The target is a bacterial putative Se/S carrier protein-like domain-containing protein.

Target sequence: MRYIATFYSHFGAIRFKNEAHSSVTSIELMPVPRNLSSSCGTCARFEAPDDYTYQCDESGEVEQVVRETDNGFEQIYSST

Starting nanobody, numbered sequentially along the chain: QVQLQESGGGLVQAGGSLRLSCAASGTTARVLADGWYRQAPGKQREWVAGIFSDGSTYYADFVKGRFTISRDNAKNTVFLQMNSLKPEDTAVYYCNRAIRLGGLFLSPWGKGTQVTVSS

The two are predicted to dock like this:
């Protein structure tokens, strides 16, 4: 399954990429897609198992995590 | 408000070294991370190195062990030690700080310092 994480700042994206769990593969920092709301213009796109869940960290830098679907995005985590 | 001031840039021969400093002043907001970015003429600003509140450090692939980011919390100053400099490292270097003020995330920029590496 493919996922996108968005962030409040670019530092969040950098940390996410460098500290990704071993079950996360194909991680790439890229511009945020037009159909996805984000405070920071950089997001992380990655592959993970269908049962992937995101555990937030102390910084609160991850804004949301979505699963890519045929019809758009399914939100699996939101900081709000 | 938070102000960042870079210093330590200049002209250096290829193979040489420079140490950049970023002095921070202003609010006591929670600091999440500090980083160095650079922008060469006609190119987009690119990330160079970062240091996070827990002391973790990360570097762009092009650094290849030549640069070291560090922090002196007592002086509220972040450093970039640049060794084995190449002409390709010529750019304006900017520091950037990620801060959290209540529920608000801010990332102020410094004004930049020029680094020029001659062959």
């Amino acid at each position: 399954m493919r996922y996108i994480a968005t962030f409040y700042s670019h530092f969040g994206a950098i940390r996410f990429k460098n500290e990704a769990h071993s079950s996360v593969t194909s991680i790439e920092l890229m511009p945020v897609p037009r159909n996805l709301s984000s405070s920071c213009g950089t997001c992380a796109r990655f592959e993970a198992p269908d049962d992937y869940t995101y555990q937030c960290d102390e910084s609160g830098e991850v804004e949301q995590v979505v699963r890519e679907t045929d019809n758009g995005f399914e939100q699996i985590y939101s900081s709000t | 408000q938070v102000q960042l001031q870079e210093s330590g840039g200049g002209l250096v021969q290829a193979g040489g070294s420079l140490r950049l400093s970023c002095a921070a002043s202003g609010t006591t907001a929670r600091v999440l991370a500090d980083g160095w970015y650079r922008q060469a003429p006609g190119k987009q600003r690119e990330w160079v190195a970062g240091i996070f509140s827990d002391g973790s450090t990360y570097y762009a692939d092009f650094v290849k062990g030549r640069f070291t980011i560090s922090r002196d919390n007592a002086k509220n100053t972040v450093f970039l030690q640049m060794n084995s400099l190449k002409p390709e490292d010529t750019a304006v270097y900017y520091c950037n700080r990620a801060i959290r003020l209540g529920g608000l995330f801010l990332s102020p920029w410094g004004k930049g310092t020029q680094v020029t590496v001659s062959s």

All structures and binding changes described here come from a model's predictions, and none has been observed experimentally.

The first variant, S56P/Y58E/F105W, is predicted to bind more weakly than the starting design, our initial template, and has no reliable pose. The template's Y58, in CDR2, lies against target N18 and E19 and hydrogen-bonds to E19, so glutamate would bring like charges together. Proline also constrains CDR2, and tryptophan enlarges CDR3's contact with target Y8, G60 and E61. Any of these could contribute.

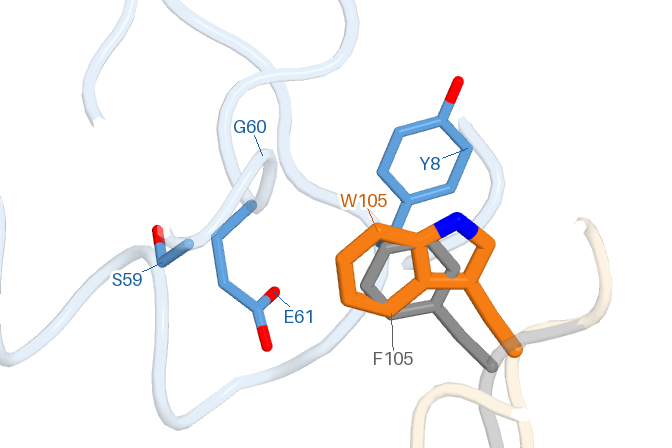
F105W beside target Y8, S59, G60 and E61, with the old side chain gray, the new one orange and target residues blue. Dashes in these pictures mark polar contacts in a single prediction; some don't hold up in repeat predictions, and the text doesn't count them.

With L32R/D34I in CDR1, predicted affinity falls sharply. Binder L32 rests against target E61, while D34 only grazes target F11. Arginine might seem a good partner for E61, but the model cannot place this variant convincingly, so no salt bridge can be claimed.

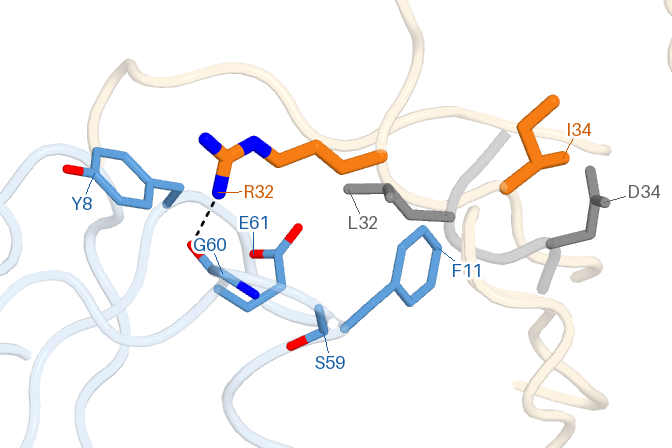
L32R/D34I with target Y8, F11, S59, G60 and E61.

L32I/D34E/G35Y is predicted to impair binding severely. Binder G35 sits at the edge of target F11, where a tyrosine may not fit, though without a dependable pose that remains a guess.

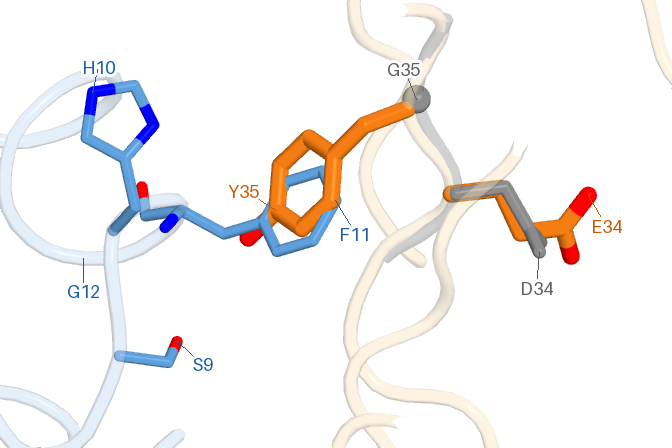
G35Y and D34E, overlaid on the template's pose, near target S9, H10, F11 and G12.

Computed binding goes down with R97F in CDR3. The arginine hardly reaches target F11 and the variant's placement is uncertain, so the contacts leave this unexplained.

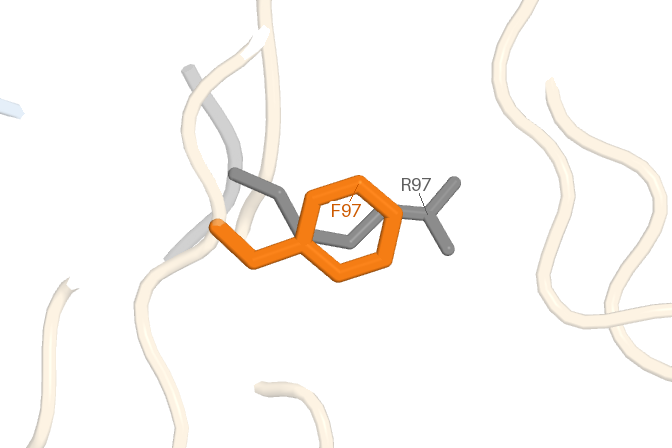
R97F, with no target residue close enough to be drawn.

Y58D/R100S is predicted to bind far more weakly. No trustworthy complex emerges, but the mutations remove the binder's ring next to target N18 and E19, put an acid there, and shorten the CDR3 residue that hydrogen-bonds to the backbone of target S59.

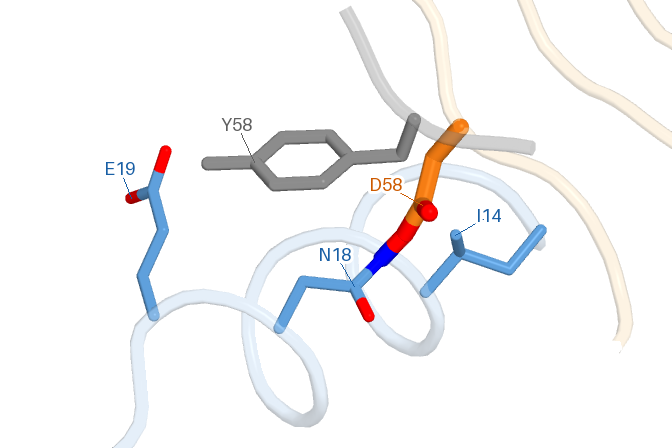
Y58D beside target I14, N18 and E19.

A98L/F105D is predicted to diminish binding, and its pose is unresolved. Binder A98 fits against target F11, where leucine may be too large. Aspartate at 105 would replace an aromatic contact with a negative charge near target E61.

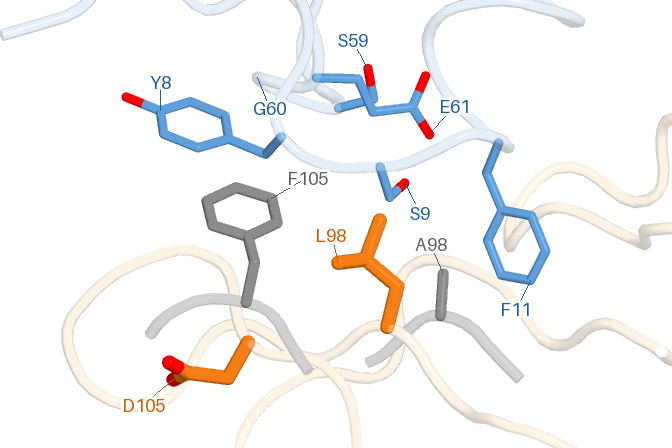
F105D and A98L with target Y8, S9, F11, S59, G60 and E61.

Y58H alone lowers predicted affinity. The histidine hydrogen-bonds to both target N18 and E19, and binder D54 no longer sits close to the like-charged E19, which both sound favorable. The tyrosine's packing is gone, however, suggesting that polar contacts alone do not make up for it.

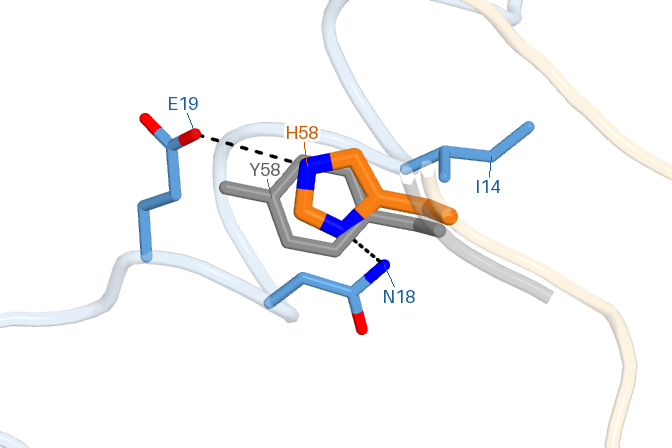
Y58H beside target I14, N18 and E19.

For R30E/S107K, computed binding drops steeply, with no settled pose. Both binder residues are peripheral, R30 near target E58 and S107 near target S9. Reversing the charge beside E58 could be repulsive, but the lysine's effect cannot be separated out.

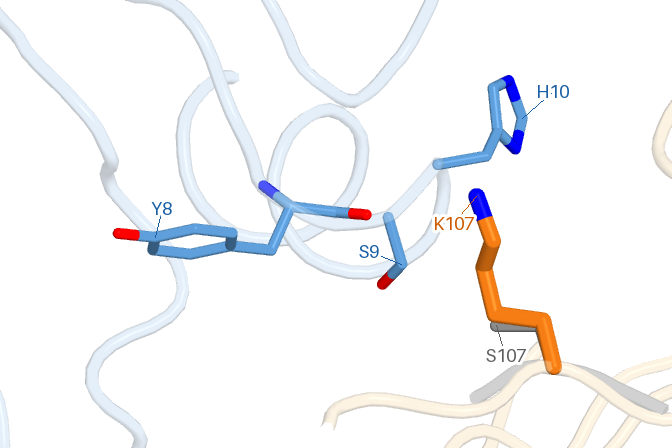
S107K, overlaid on the template's pose, near target Y8, S9 and H10.

F52Y in CDR2 is predicted to boost binding. The phenylalanine lies across target F11, I14 and R15 on a helix. Tyrosine gives up the I14 contact but keeps the others and adds a hydrogen bond to the F11 backbone, the likely source of the gain. This variant becomes the template.

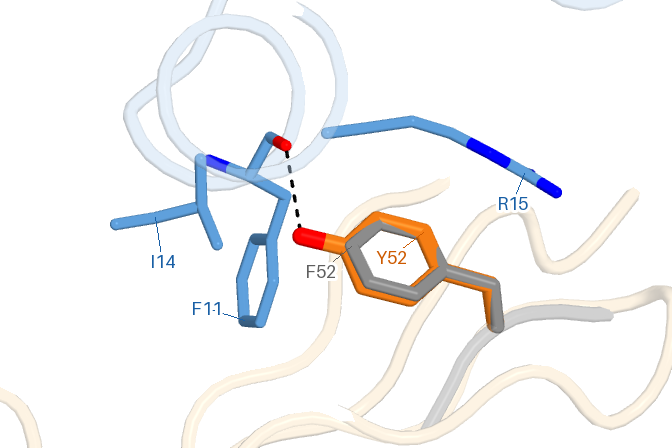
F52Y against target F11, I14 and R15.

F105H leaves predicted affinity essentially unchanged. Histidine still leans on target Y8 while letting go of G60 and E61, so those loop contacts appear dispensable for this binder residue. The template stays.

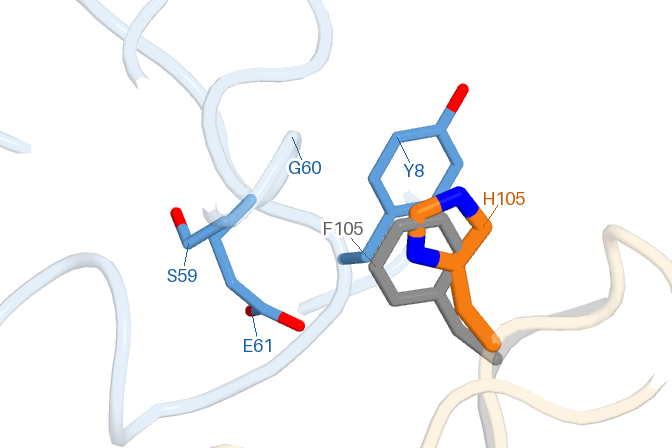
F105H near target Y8, S59, G60 and E61.

D34S/D54N/F105H is predicted to bind more tightly. Binder D54 had a salt bridge to target R15 but also sat near the acidic E19. Asparagine rests against R15 without that repulsion, and binder S56 now hydrogen-bonds to E19. S34 remains marginal to target F11, while binder Y37 gains contact with F11 and L32 with target G60. Binder R30 and R100 lose their hydrogen bonds to the backbone of target E58 and S59.

Since F105H alone made little difference, removing one or both acids is the likelier cause. All three mutations enter the template.

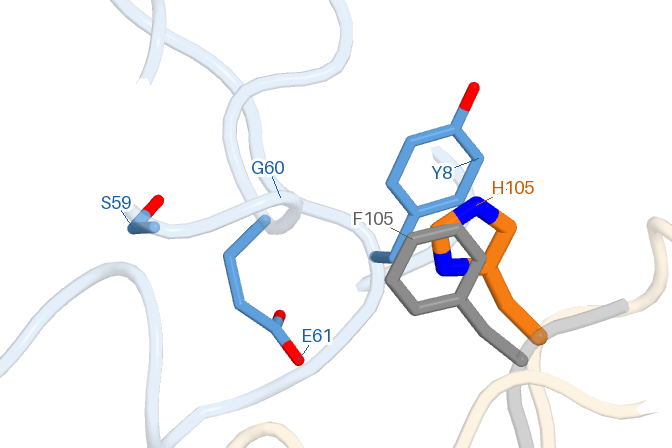
F105H in the triple variant, with target Y8, S59, G60 and E61.

Predicted affinity falls a long way with Y52R/Y58K/A98T, and the model finds no convincing arrangement. Both CDR2 rings on the target helix are lost, arginine would approach target R15, and a branched side chain replaces the alanine against target F11.

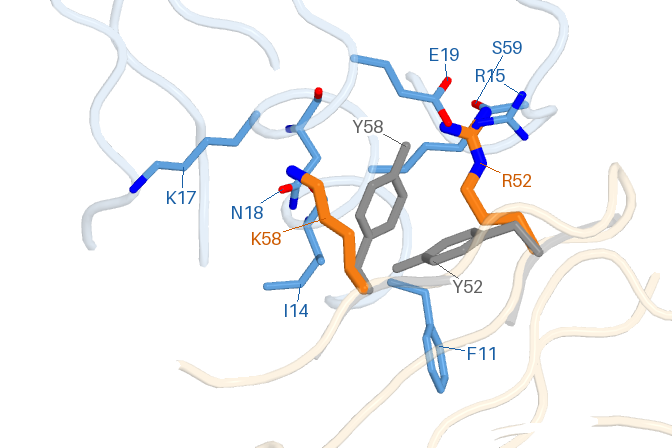
Y58K and Y52R, overlaid on the template's pose, with target F11, I14, R15, N18 and E19.

R97W is predicted to bind about as well as the template and is not kept. Like arginine, tryptophan only skims target F11. Binder Y37 trades its hydrogen bond to target H10 for packing, and N54 gains one to target E19. Bulk alone is therefore unlikely to explain the earlier R97F result, although the template has changed since.

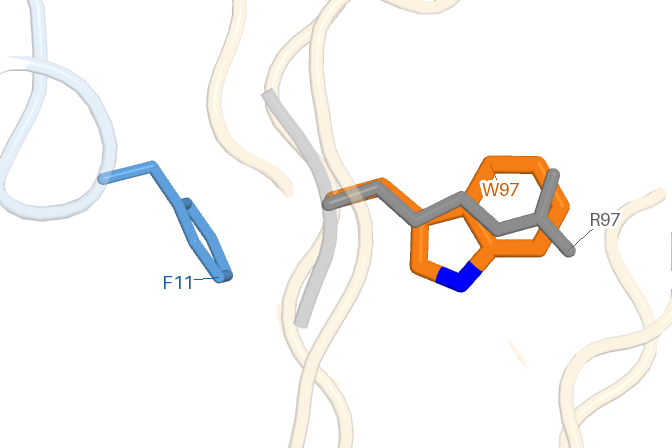
R97W near target F11.

R30G/Y58F/R97K is predicted to impair binding. Binder F58 covers target I14, N18 and E19 but lacks the hydroxyl that bonded to E19. G30 loses a faint contact with target E58, and K97 stays peripheral. The missing hydroxyl is a plausible cause, though it is not tested alone.

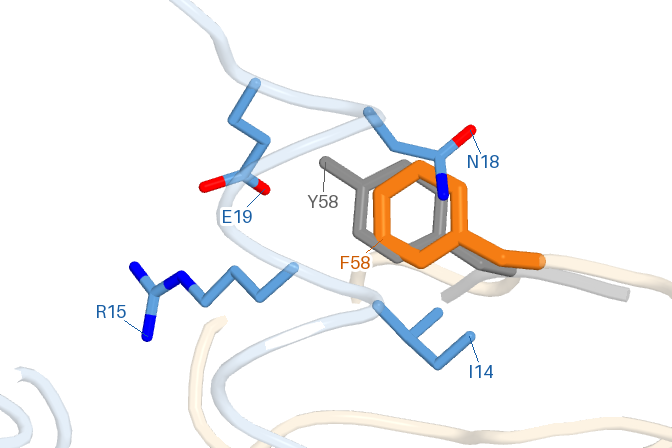
Y58F beside target I14, R15, N18 and E19.

With L32G/Y52Q/S53Q, computed binding goes down heavily and the pose is uncertain. The binder loses the leucine against target G60 and E61 and the ring against target F11 and R15, while a longer side chain arrives next to R15. Stripping that much packing is probably costly.

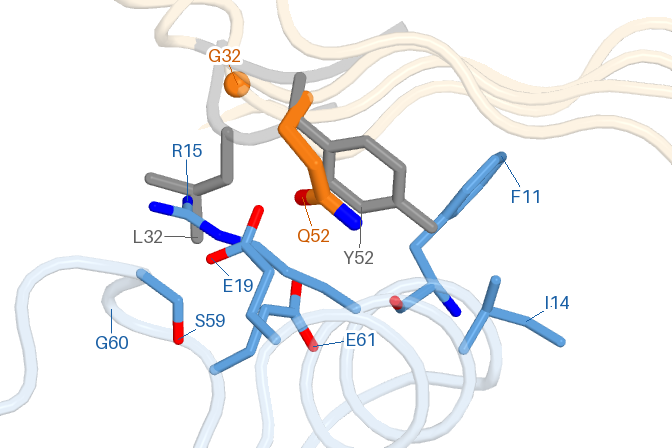
Y52Q and L32G, overlaid on the template's pose, with target F11, I14, R15, G60 and E61.

S34G/Y58W is predicted to diminish binding greatly. Tryptophan still meets target N18 and E19 but makes no hydrogen bond to E19. Glycine may loosen CDR1, where L32 slips off target G60 even as R30 regains its bond to the target E58 backbone. These modest shifts do not fully explain so large a drop.

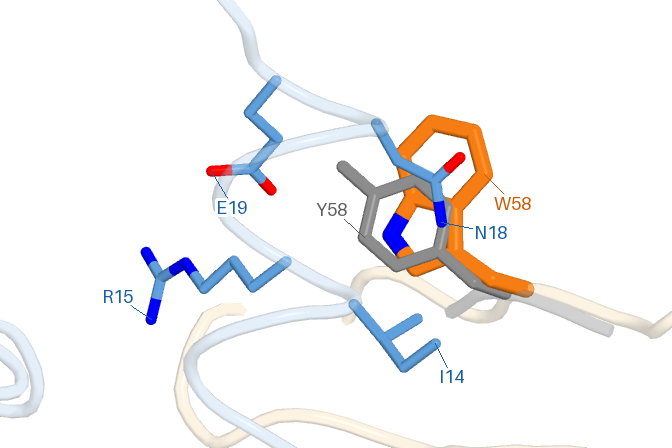
Y58W beside target I14, R15, N18 and E19.

R30Y/H105G is predicted to bind much more weakly, with no credible pose. Glycine removes the binder's ring against target Y8, the contact that phenylalanine and histidine shared. The new tyrosine near target E58 may also matter.

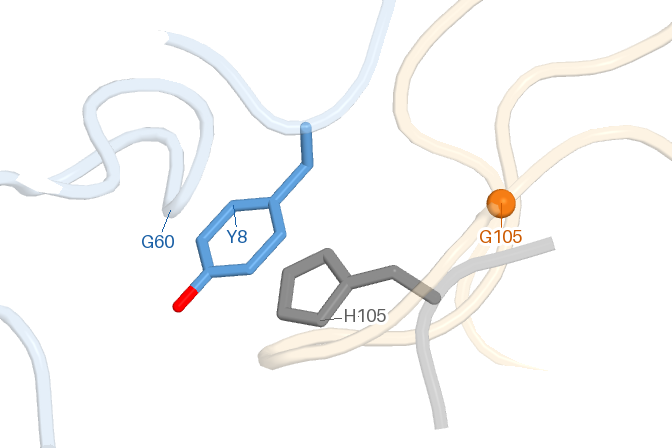
H105G near target Y8 and G60.

With Y52F/R97E, predicted affinity rises. Binder F52 loses the hydrogen bond to the target F11 backbone and recovers contact with I14. Binder S53 now hydrogen-bonds to target R15, and N54 to E19. E97 scarcely touches F11, so any effect it has is probably indirect. Tyrosine was favored at 52 earlier, so either the preference depends on its neighbors or R97E outweighs the reversal. Both mutations are carried into the template.

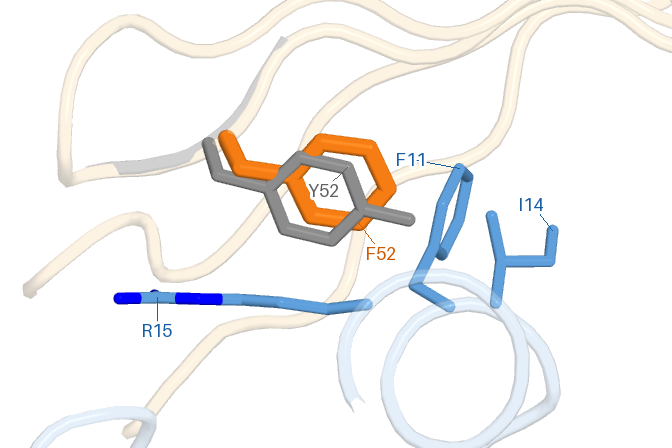
Y52F against target F11, I14 and R15.

R30N/Y58Q is predicted to bind more weakly. Binder Q58 contacts target I14 and N18 and hydrogen-bonds to N18, but abandons E19, while N30 makes no lasting target contact. This again fits a preference for tyrosine at 58.

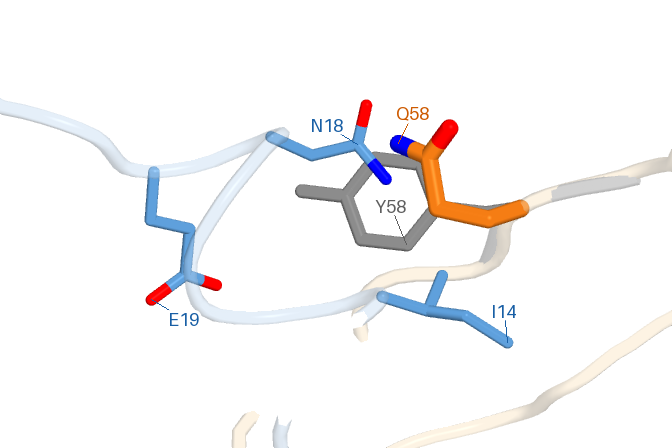
Y58Q beside target I14, N18 and E19.

The best design overall is the Y52F/R97E variant, which differs from the start by D34S/D54N/R97E/F105H. It is predicted to bind far more tightly than the starting nanobody, with moderate confidence in the modelled interface.

Its sequence is: QVQLQESGGGLVQAGGSLRLSCAASGTTARVLASGWYRQAPGKQREWVAGIFSNGSTYYADFVKGRFTISRDNAKNTVFLQMNSLKPEDTAVYYCNEAIRLGGLHLSPWGKGTQVTVSS

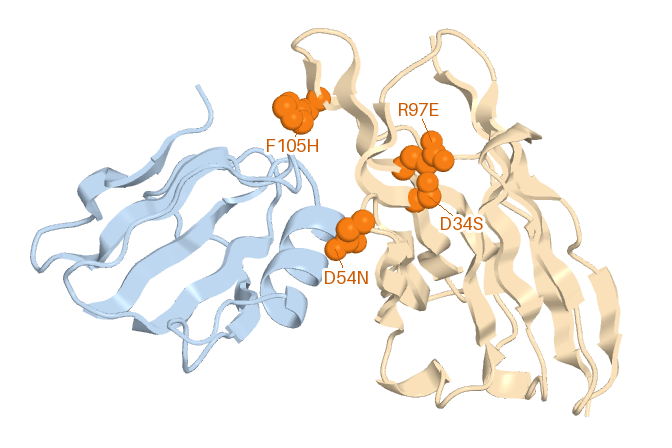
The final complex, with the target pale blue, the binder pale orange and side chains that differ from the start as orange spheres.

For this target, the predictions favor a binder that covers the helical face formed by H10, F11, I14 and R15. Binder A33, Y37, F52, N96 and A98 surround target F11, while framework Y37 hydrogen-bonds to target H10 and W47 lies against H10 and I14. Position 52 suits an aromatic ring, either phenylalanine or tyrosine. Position 58 suits tyrosine, which both packs against target N18 and E19 and hydrogen-bonds to E19; every variant replacing it fares worse, though only histidine is tested alone.

Around target R15 and E19, the model favors neutral hydrogen-bonding side chains, here S53, N54 and S56, even at the cost of a salt bridge. On the loop side, it favors keeping L32 against target G60 and E61 and a ring at 105 against target Y8, with the final H105 also bonding to the G60 backbone. On less direct evidence, the predictions argue against acids facing target E19, E58 or E61, larger side chains at binder 35 and 98 beside target F11, and glycine in place of the residues that pack at 32 and 105.